The target is an HNH domain-containing protein from a marine sediment metagenome, possibly one domain of a larger chain. Its binding site combines helical and loop surfaces, with an acidic stretch beside nonpolar side chains. The binder is a nanobody, numbered sequentially along its chain.

Target: MKQTPLRPVSKKQSKELAVRTSLKRELLDECDHTCMTCNNLRLDFRGLSLSHVIALGSGGKTTRENCLIECYPCHDEYEKHAERRPEWQKVKFNIE

Starting nanobody: EVQLVESGGGLVQAGGSLRLSCVASGITLSNRLMAWYRQPPGNERDWVATIIGKLIYYADSVKGRFTVSRDNAKNTLYLQMNSLEPEDTATYYCWDDLGDIWGQGTLVTVSS

The nanobody's CDR2 lies against target Leu27, Asp29 to Asp32, Thr34 and Met36. Its Trp47, Thr50 and Tyr57 meet target Trp88, while CDR1 and CDR3 approach the loop around Asn39. All structures and binding effects here are computed, not measured. Each candidate is made from, and compared with, the best design so far, called the reference.

The first candidate is I52T in CDR2, where Ile52 packs against target Cys31, Thr34, Met36 and Trp88. Its predicted interaction loses much strength against the reference. No reliable pose emerges. Threonine keeps the branching but brings a hydroxyl, which this largely nonpolar patch probably accommodates poorly.

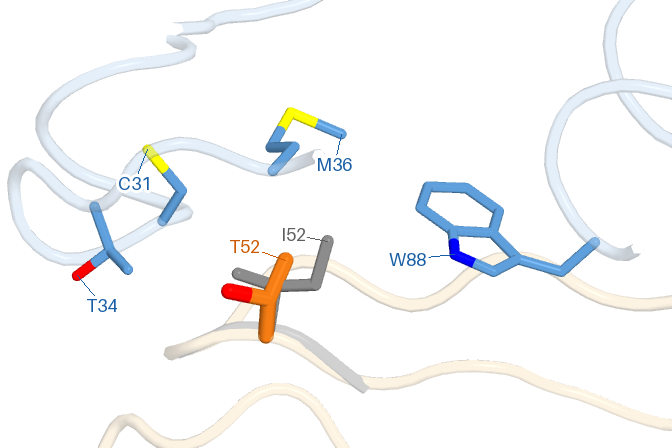
I52T beside target Cys31, Thr34, Met36 and Trp88, with the old side chain gray, the new one orange and target residues blue. In every panel, a dashed line is a polar contact in that particular model; the description keeps to bonds found in a majority of the models.

N31G/L98E changes CDR1 Asn31, which grazes target Asp32, Thr34 and Asn39, and CDR3 Leu98, which rests on target Leu41. Per the model, the pair probably impairs recognition. Both new residues only brush Asn39, and binder Lys54 loses its bonds to Asp32 and the Asp29 backbone. Lost leucine packing may contribute, but neither substitution is isolated.

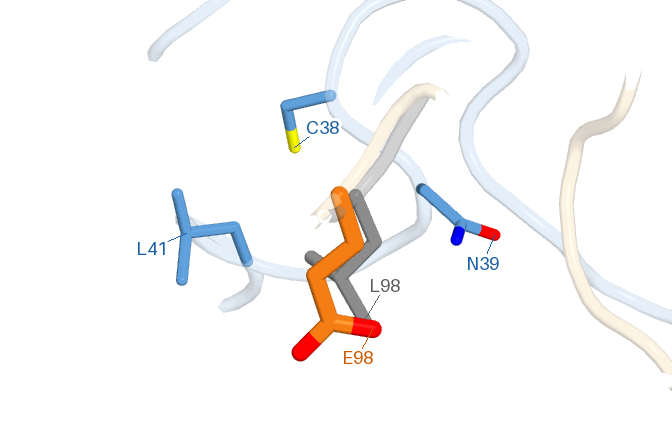
L98E with target Cys38, Asn39 and Leu41.

L33I/L55N alters CDR1 Leu33, against target Met36, Asn39 and Trp88, and CDR2 Leu55, against target Leu27, Glu30, Cys31 and Met36. The variant is expected to fall far short of the reference in binding. Its placement is uncertain. A polar amide may suit the surroundings of position 55 badly, though the pair cannot settle this.

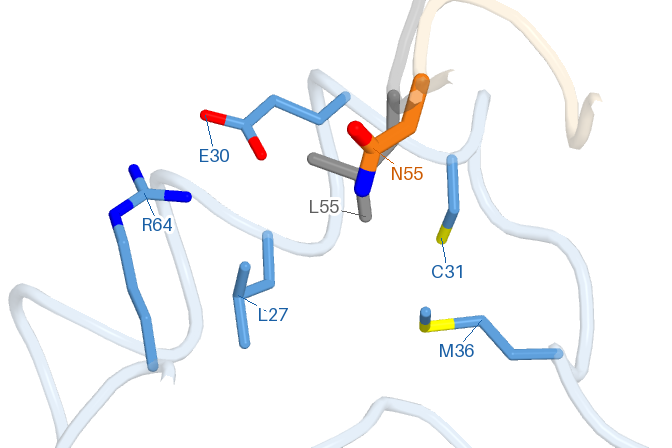
L55N with target Leu27, Glu30, Cys31 and Met36.

In T50I/D97E, CDR2 Thr50 starts against target Trp88, and CDR3 Asp97 just reaches target Thr37, Cys38 and Asn39. Against the reference, the variant loses heavily on predicted affinity. It finds no dependable pose. Both side chains grow, so crowding at either is conceivable.

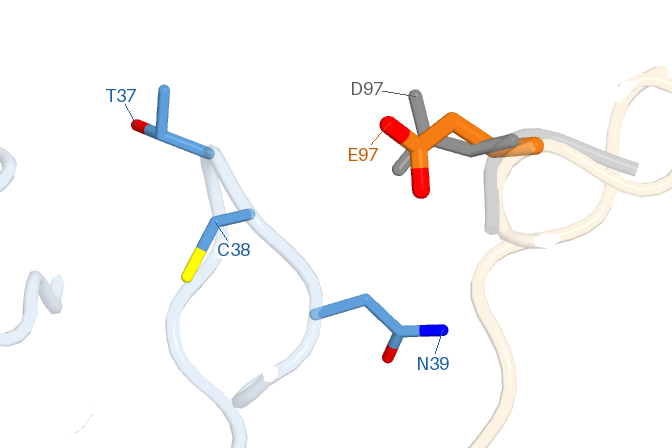
D97E with target Thr37, Cys38 and Asn39.

R32N/I52L replaces CDR1 Arg32, which skims target Asn39, and Ile52 on the patch around target Met36. For predicted binding, the pair is strongly detrimental. The model cannot place it with confidence. Leucine branches farther from the backbone than isoleucine and may fit badly, although R32N could share responsibility.

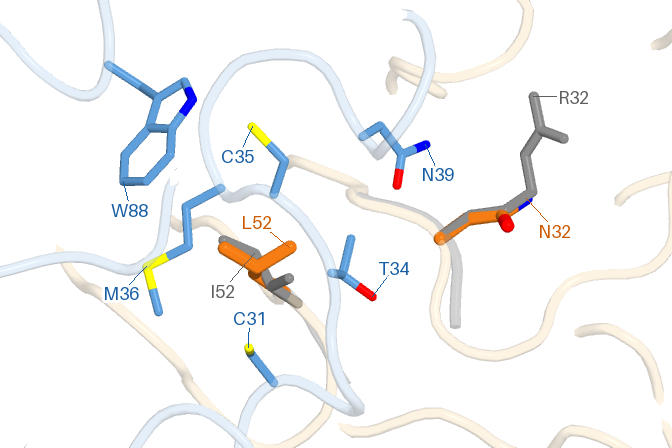
R32N/I52L laid onto the reference pose, near target Cys31, Thr34, Met36, Asn39 and Trp88.

I52Y puts an aromatic ring where isoleucine meets target Cys31, Thr34, Met36 and Trp88. The modelled interaction is far weaker than the reference's. No convincing complex forms, probably because tyrosine is too large for the space.

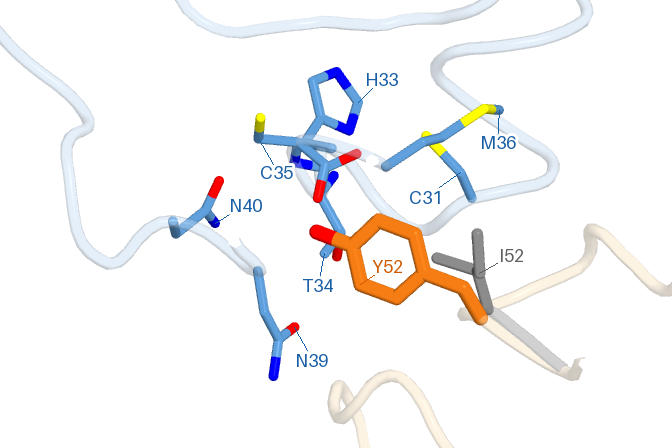
I52Y laid onto the reference pose, near target Cys31, Thr34, Met36 and Asn39.

R32T/G53R changes Arg32, at the edge of target Asn39, and CDR2 Gly53, which lightly touches target Glu30 to Asp32. The model suggests that it impairs recognition. Thr32 still grazes Asn39, while Arg53 packs on Cys31 and forms a salt bridge with Asp32. Binder Lys54, however, loses Asp32 and the Asp29 backbone, so the new charge pair may merely displace existing bonds.

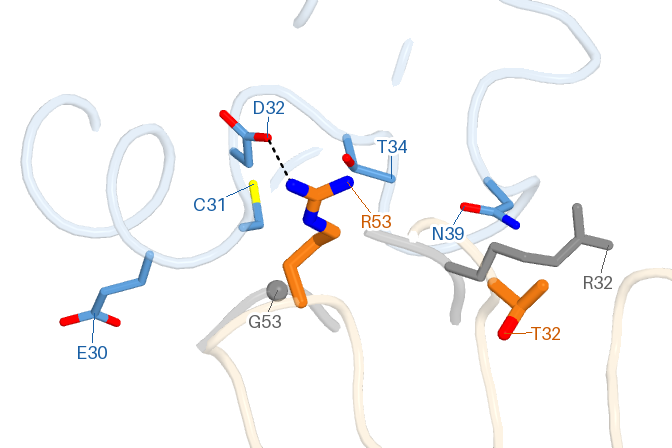
R32T/G53R with target Glu30, Cys31, Asp32, Thr34 and Asn39.

L55F enlarges the leucine that lies on target Leu27, Glu30, Cys31 and Met36 and shares a backbone hydrogen bond with Glu30. Given L55F, binding is expected to fall well below the reference. The pose is unresolved. Nonpolar character alone seems insufficient, and a rigid ring may be the wrong shape.

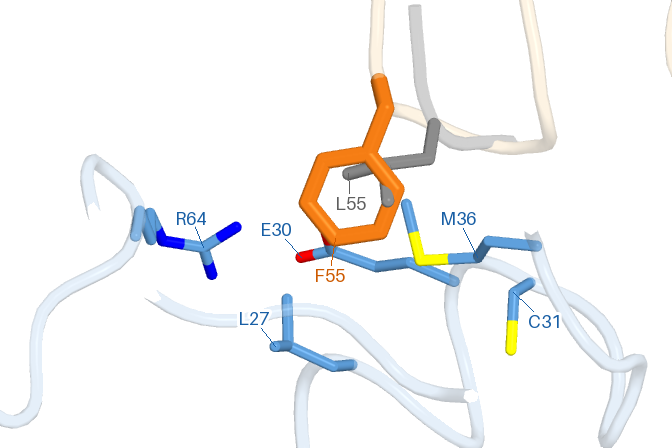
L55F with target Leu27, Glu30, Cys31 and Met36.

I52V trims one carbon from the isoleucine contacting target Cys31, Thr34, Met36 and Trp88. The variant wins on predicted affinity and becomes the reference. Val52 keeps Cys31 and Thr34, and the binder's Tyr58 backbone gains a hydrogen bond to target Lys92. Several contacts disappear, including Leu33 on target Trp88 and Lys54 with target Asp32, so contacts alone do not explain the gain. A smaller branched, nonpolar residue may let the loop settle better.

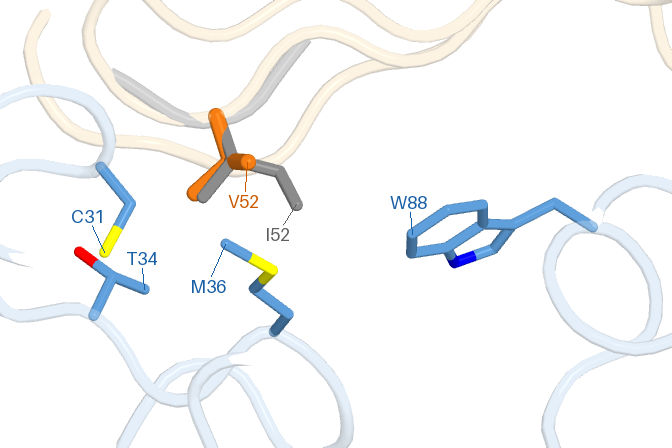
I52V with target Cys31, Thr34, Met36 and Trp88.

L55F/L98I changes Leu55, now on target Leu27, Glu30 and Met36, and Leu98, now barely reaching target Asn39. The pair is computed to be highly detrimental to binding. It yields no trustworthy pose, echoing L55F alone and making the ring the likelier cause.

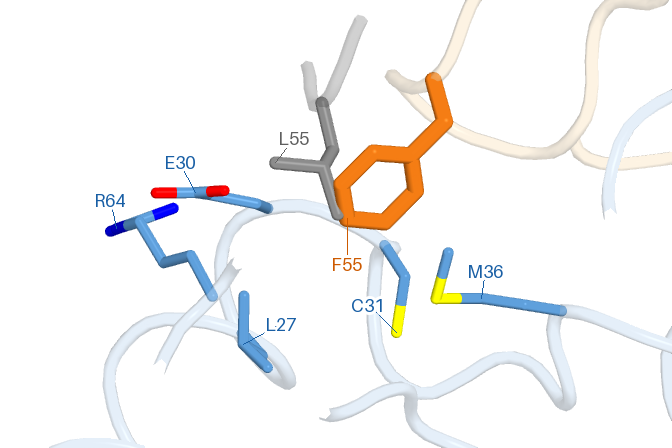
L55F with target Leu27, Glu30, Cys31 and Met36.

L33I shifts the branch point of the CDR1 leucine lying against target Met36 and Asn39. The predicted interaction gains strength, and the variant is the new reference. Ile33 adds packing on Thr34, and the backbones of binder residues 31 and 33 both hydrogen bond to Asn39, which Leu98 now packs against. Isoleucine probably seats CDR1 more snugly on this loop. The result also casts suspicion on L55N in the earlier pair, although that background differed.

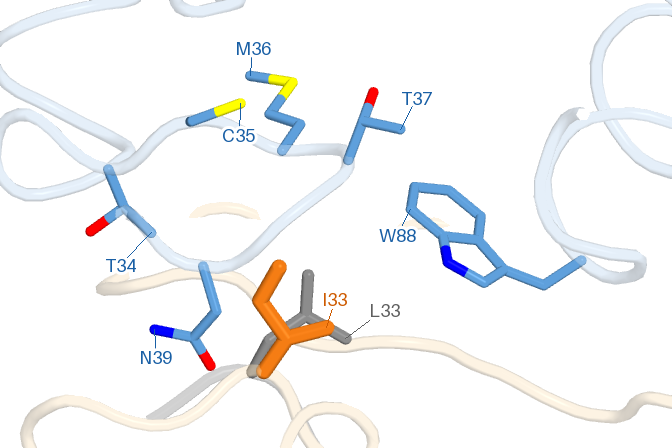
L33I with target Thr34, Met36, Asn39 and Trp88.

K54R replaces the CDR2 lysine that bonds to the backbones of target Asp29 and Glu30 and pairs with Asp32. Per the model, it probably leaves recognition intact, and the reference stays. Arg54 keeps the backbone bonds and moves the salt bridge to Asp29, apparently an even trade along this acidic stretch.

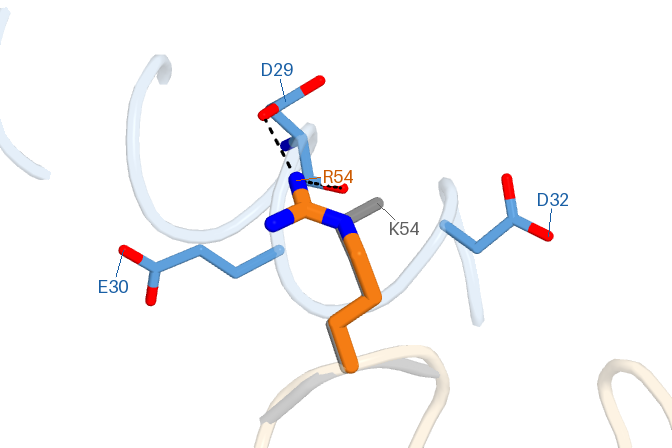
K54R with target Asp29, Glu30 and Asp32.

L55P acts on the leucine that now packs on target Glu30 and Met36 and bonds to the Glu30 backbone. The variant is expected to bind far less well than the reference. It cannot be positioned reliably. Proline lacks a backbone NH and restricts the chain, either of which could disrupt the pairing with Glu30.

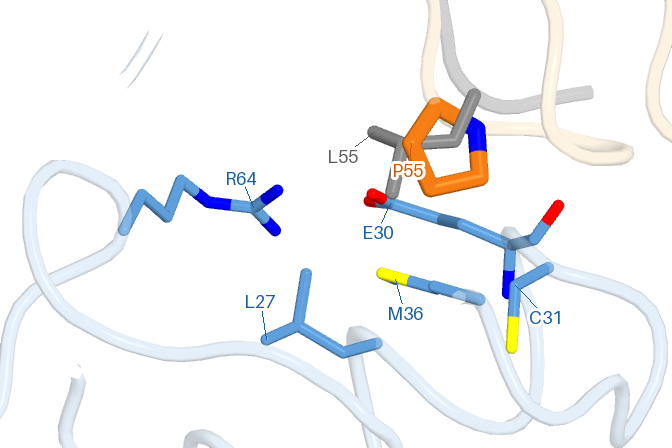
L55P laid onto the reference pose, near target Leu27, Glu30, Cys31 and Met36.

L55S puts a small polar residue in place of the same leucine on target Glu30 and Met36. It loses to the reference on computed affinity. Ser55 retains the Glu30 contacts but not Met36, suggesting that the nonpolar packing matters in its own right.

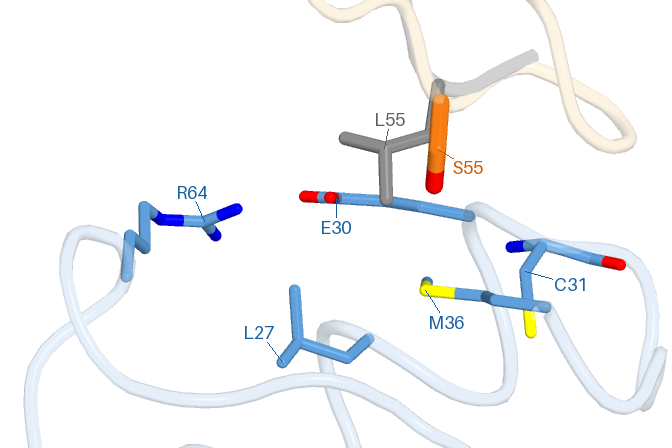
L55S with target Leu27, Glu30, Cys31 and Met36.

I33L/Y57A changes Ile33, on target Thr34, Met36 and Asn39, and CDR2 Tyr57, on target Met36, Trp88 and Lys92. The predicted effect on binding is severely detrimental. No clear pose results. The reversion undoes an earlier gain, and removing the tyrosine ring plausibly adds to the cost.

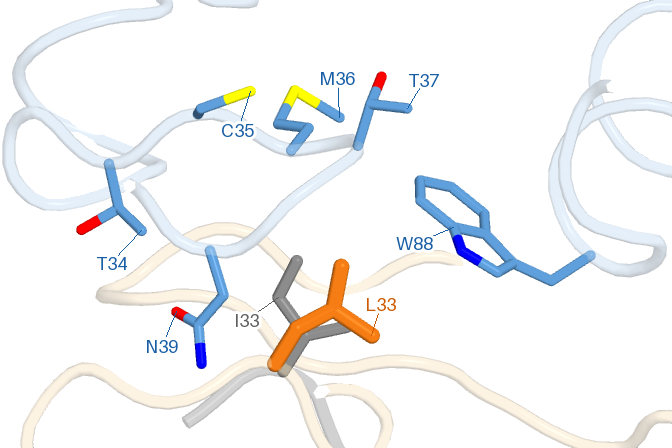
I33L with target Thr34, Met36, Asn39 and Trp88.

V52A/L55W shrinks Val52, on target Cys31, Thr34 and Met36, and enlarges Leu55, on target Glu30 and Met36. The modelled interaction loses a great deal of strength. The binder's position is again uncertain. Alanine may leave a gap, and tryptophan may fit as poorly as phenylalanine, but their effects are not separated.

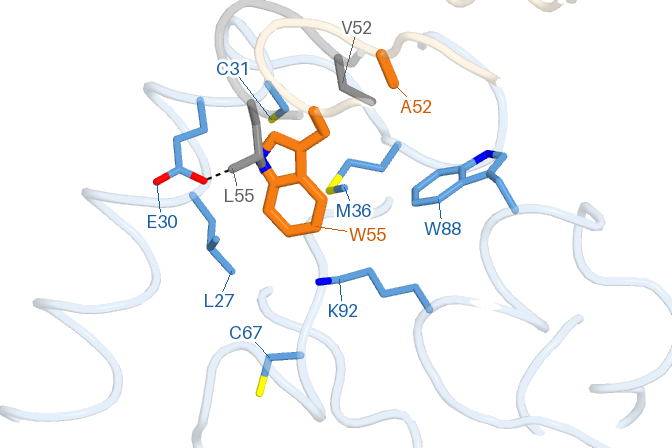
V52A/L55W with target Leu27, Glu30, Cys31, Met36 and Trp88.

I33Q offers an amide where isoleucine packs on target Thr34, Met36 and Asn39. According to the model, it probably impairs recognition badly. Gln33 hydrogen bonds to the Met36 backbone, but binder residues 31 and 33 lose their backbone bonds to Asn39, and neither Gln33 nor Val52 packs on Thr34. The new bond seems poor compensation for a close fit.

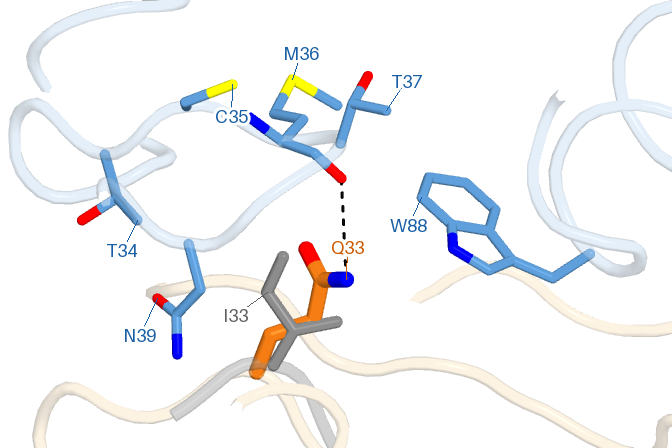
I33Q with target Thr34, Met36, Thr37 and Asn39.

L55Q places a longer polar side chain where leucine touches target Glu30 and Met36. Its expected binding falls far short of the reference. Like serine, Gln55 holds Glu30 and gives up Met36. The contacts do not explain why the penalty is larger.

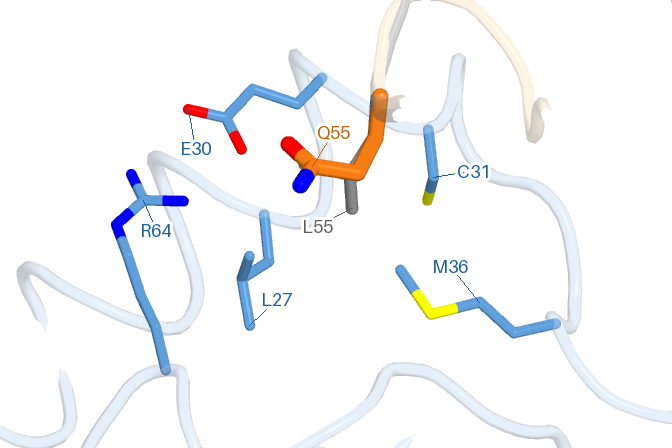
L55Q with target Leu27, Glu30, Cys31 and Met36.

K54R/D97R changes Lys54, bonded to target Asp29, Glu30 and Asp32, and Asp97, which only grazes target Thr37 and Trp88. The variant wins on predicted affinity and replaces the reference. Arg54 forms a salt bridge with Asp29, and Arg97 hydrogen bonds to the Thr37 backbone, although binder Leu55 loses its backbone bond to Glu30 and Tyr57 leaves Met36. Since K54R alone is neutral, D97R probably supplies the gain, alone or in concert with it, by reaching the backbone with a long hydrogen bond donor.

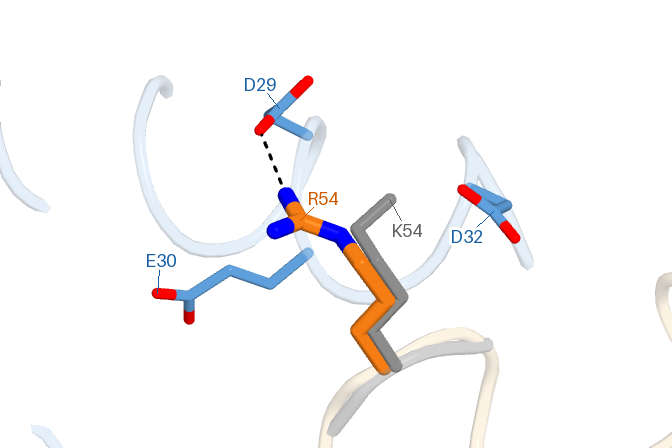
K54R with target Asp29, Glu30 and Asp32.

This design is the best overall, carrying L33I/I52V/K54R/D97R. It is predicted to bind far better than the starting nanobody, with a confidently modelled interface.

Final nanobody: EVQLVESGGGLVQAGGSLRLSCVASGITLSNRIMAWYRQPPGNERDWVATIVGRLIYYADSVKGRFTVSRDNAKNTLYLQMNSLEPEDTATYYCWDRLGDIWGQGTLVTVSS

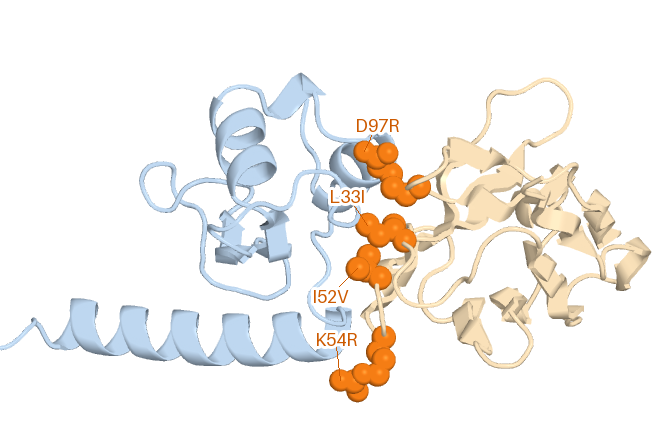
The final complex, with the target pale blue, the binder pale orange and side chains that differ from the start as orange spheres.

For this target, the predictions favor closely fitting aliphatic side chains around its Met36: isoleucine at binder position 33, valine at 52 and leucine at 55. They favor a positive residue at 54 facing the acidic stretch, and arginine at 97, tested only alongside Arg54, reaching the target's Thr37 backbone. Binder Trp47, Thr50 and Tyr57 cover target Trp88, Leu98 meets target Asn39 and Leu41, and backbone hydrogen bonds anchor target Glu30, Asn39 and Lys92, though these supporting contacts are not tested singly.

The predictions disfavor polar replacements at 33, 52 and 55, aromatic rings at 52 and 55, and proline at 55. An added salt bridge or hydrogen bond is not expected to help when it comes at the cost of neighboring contacts.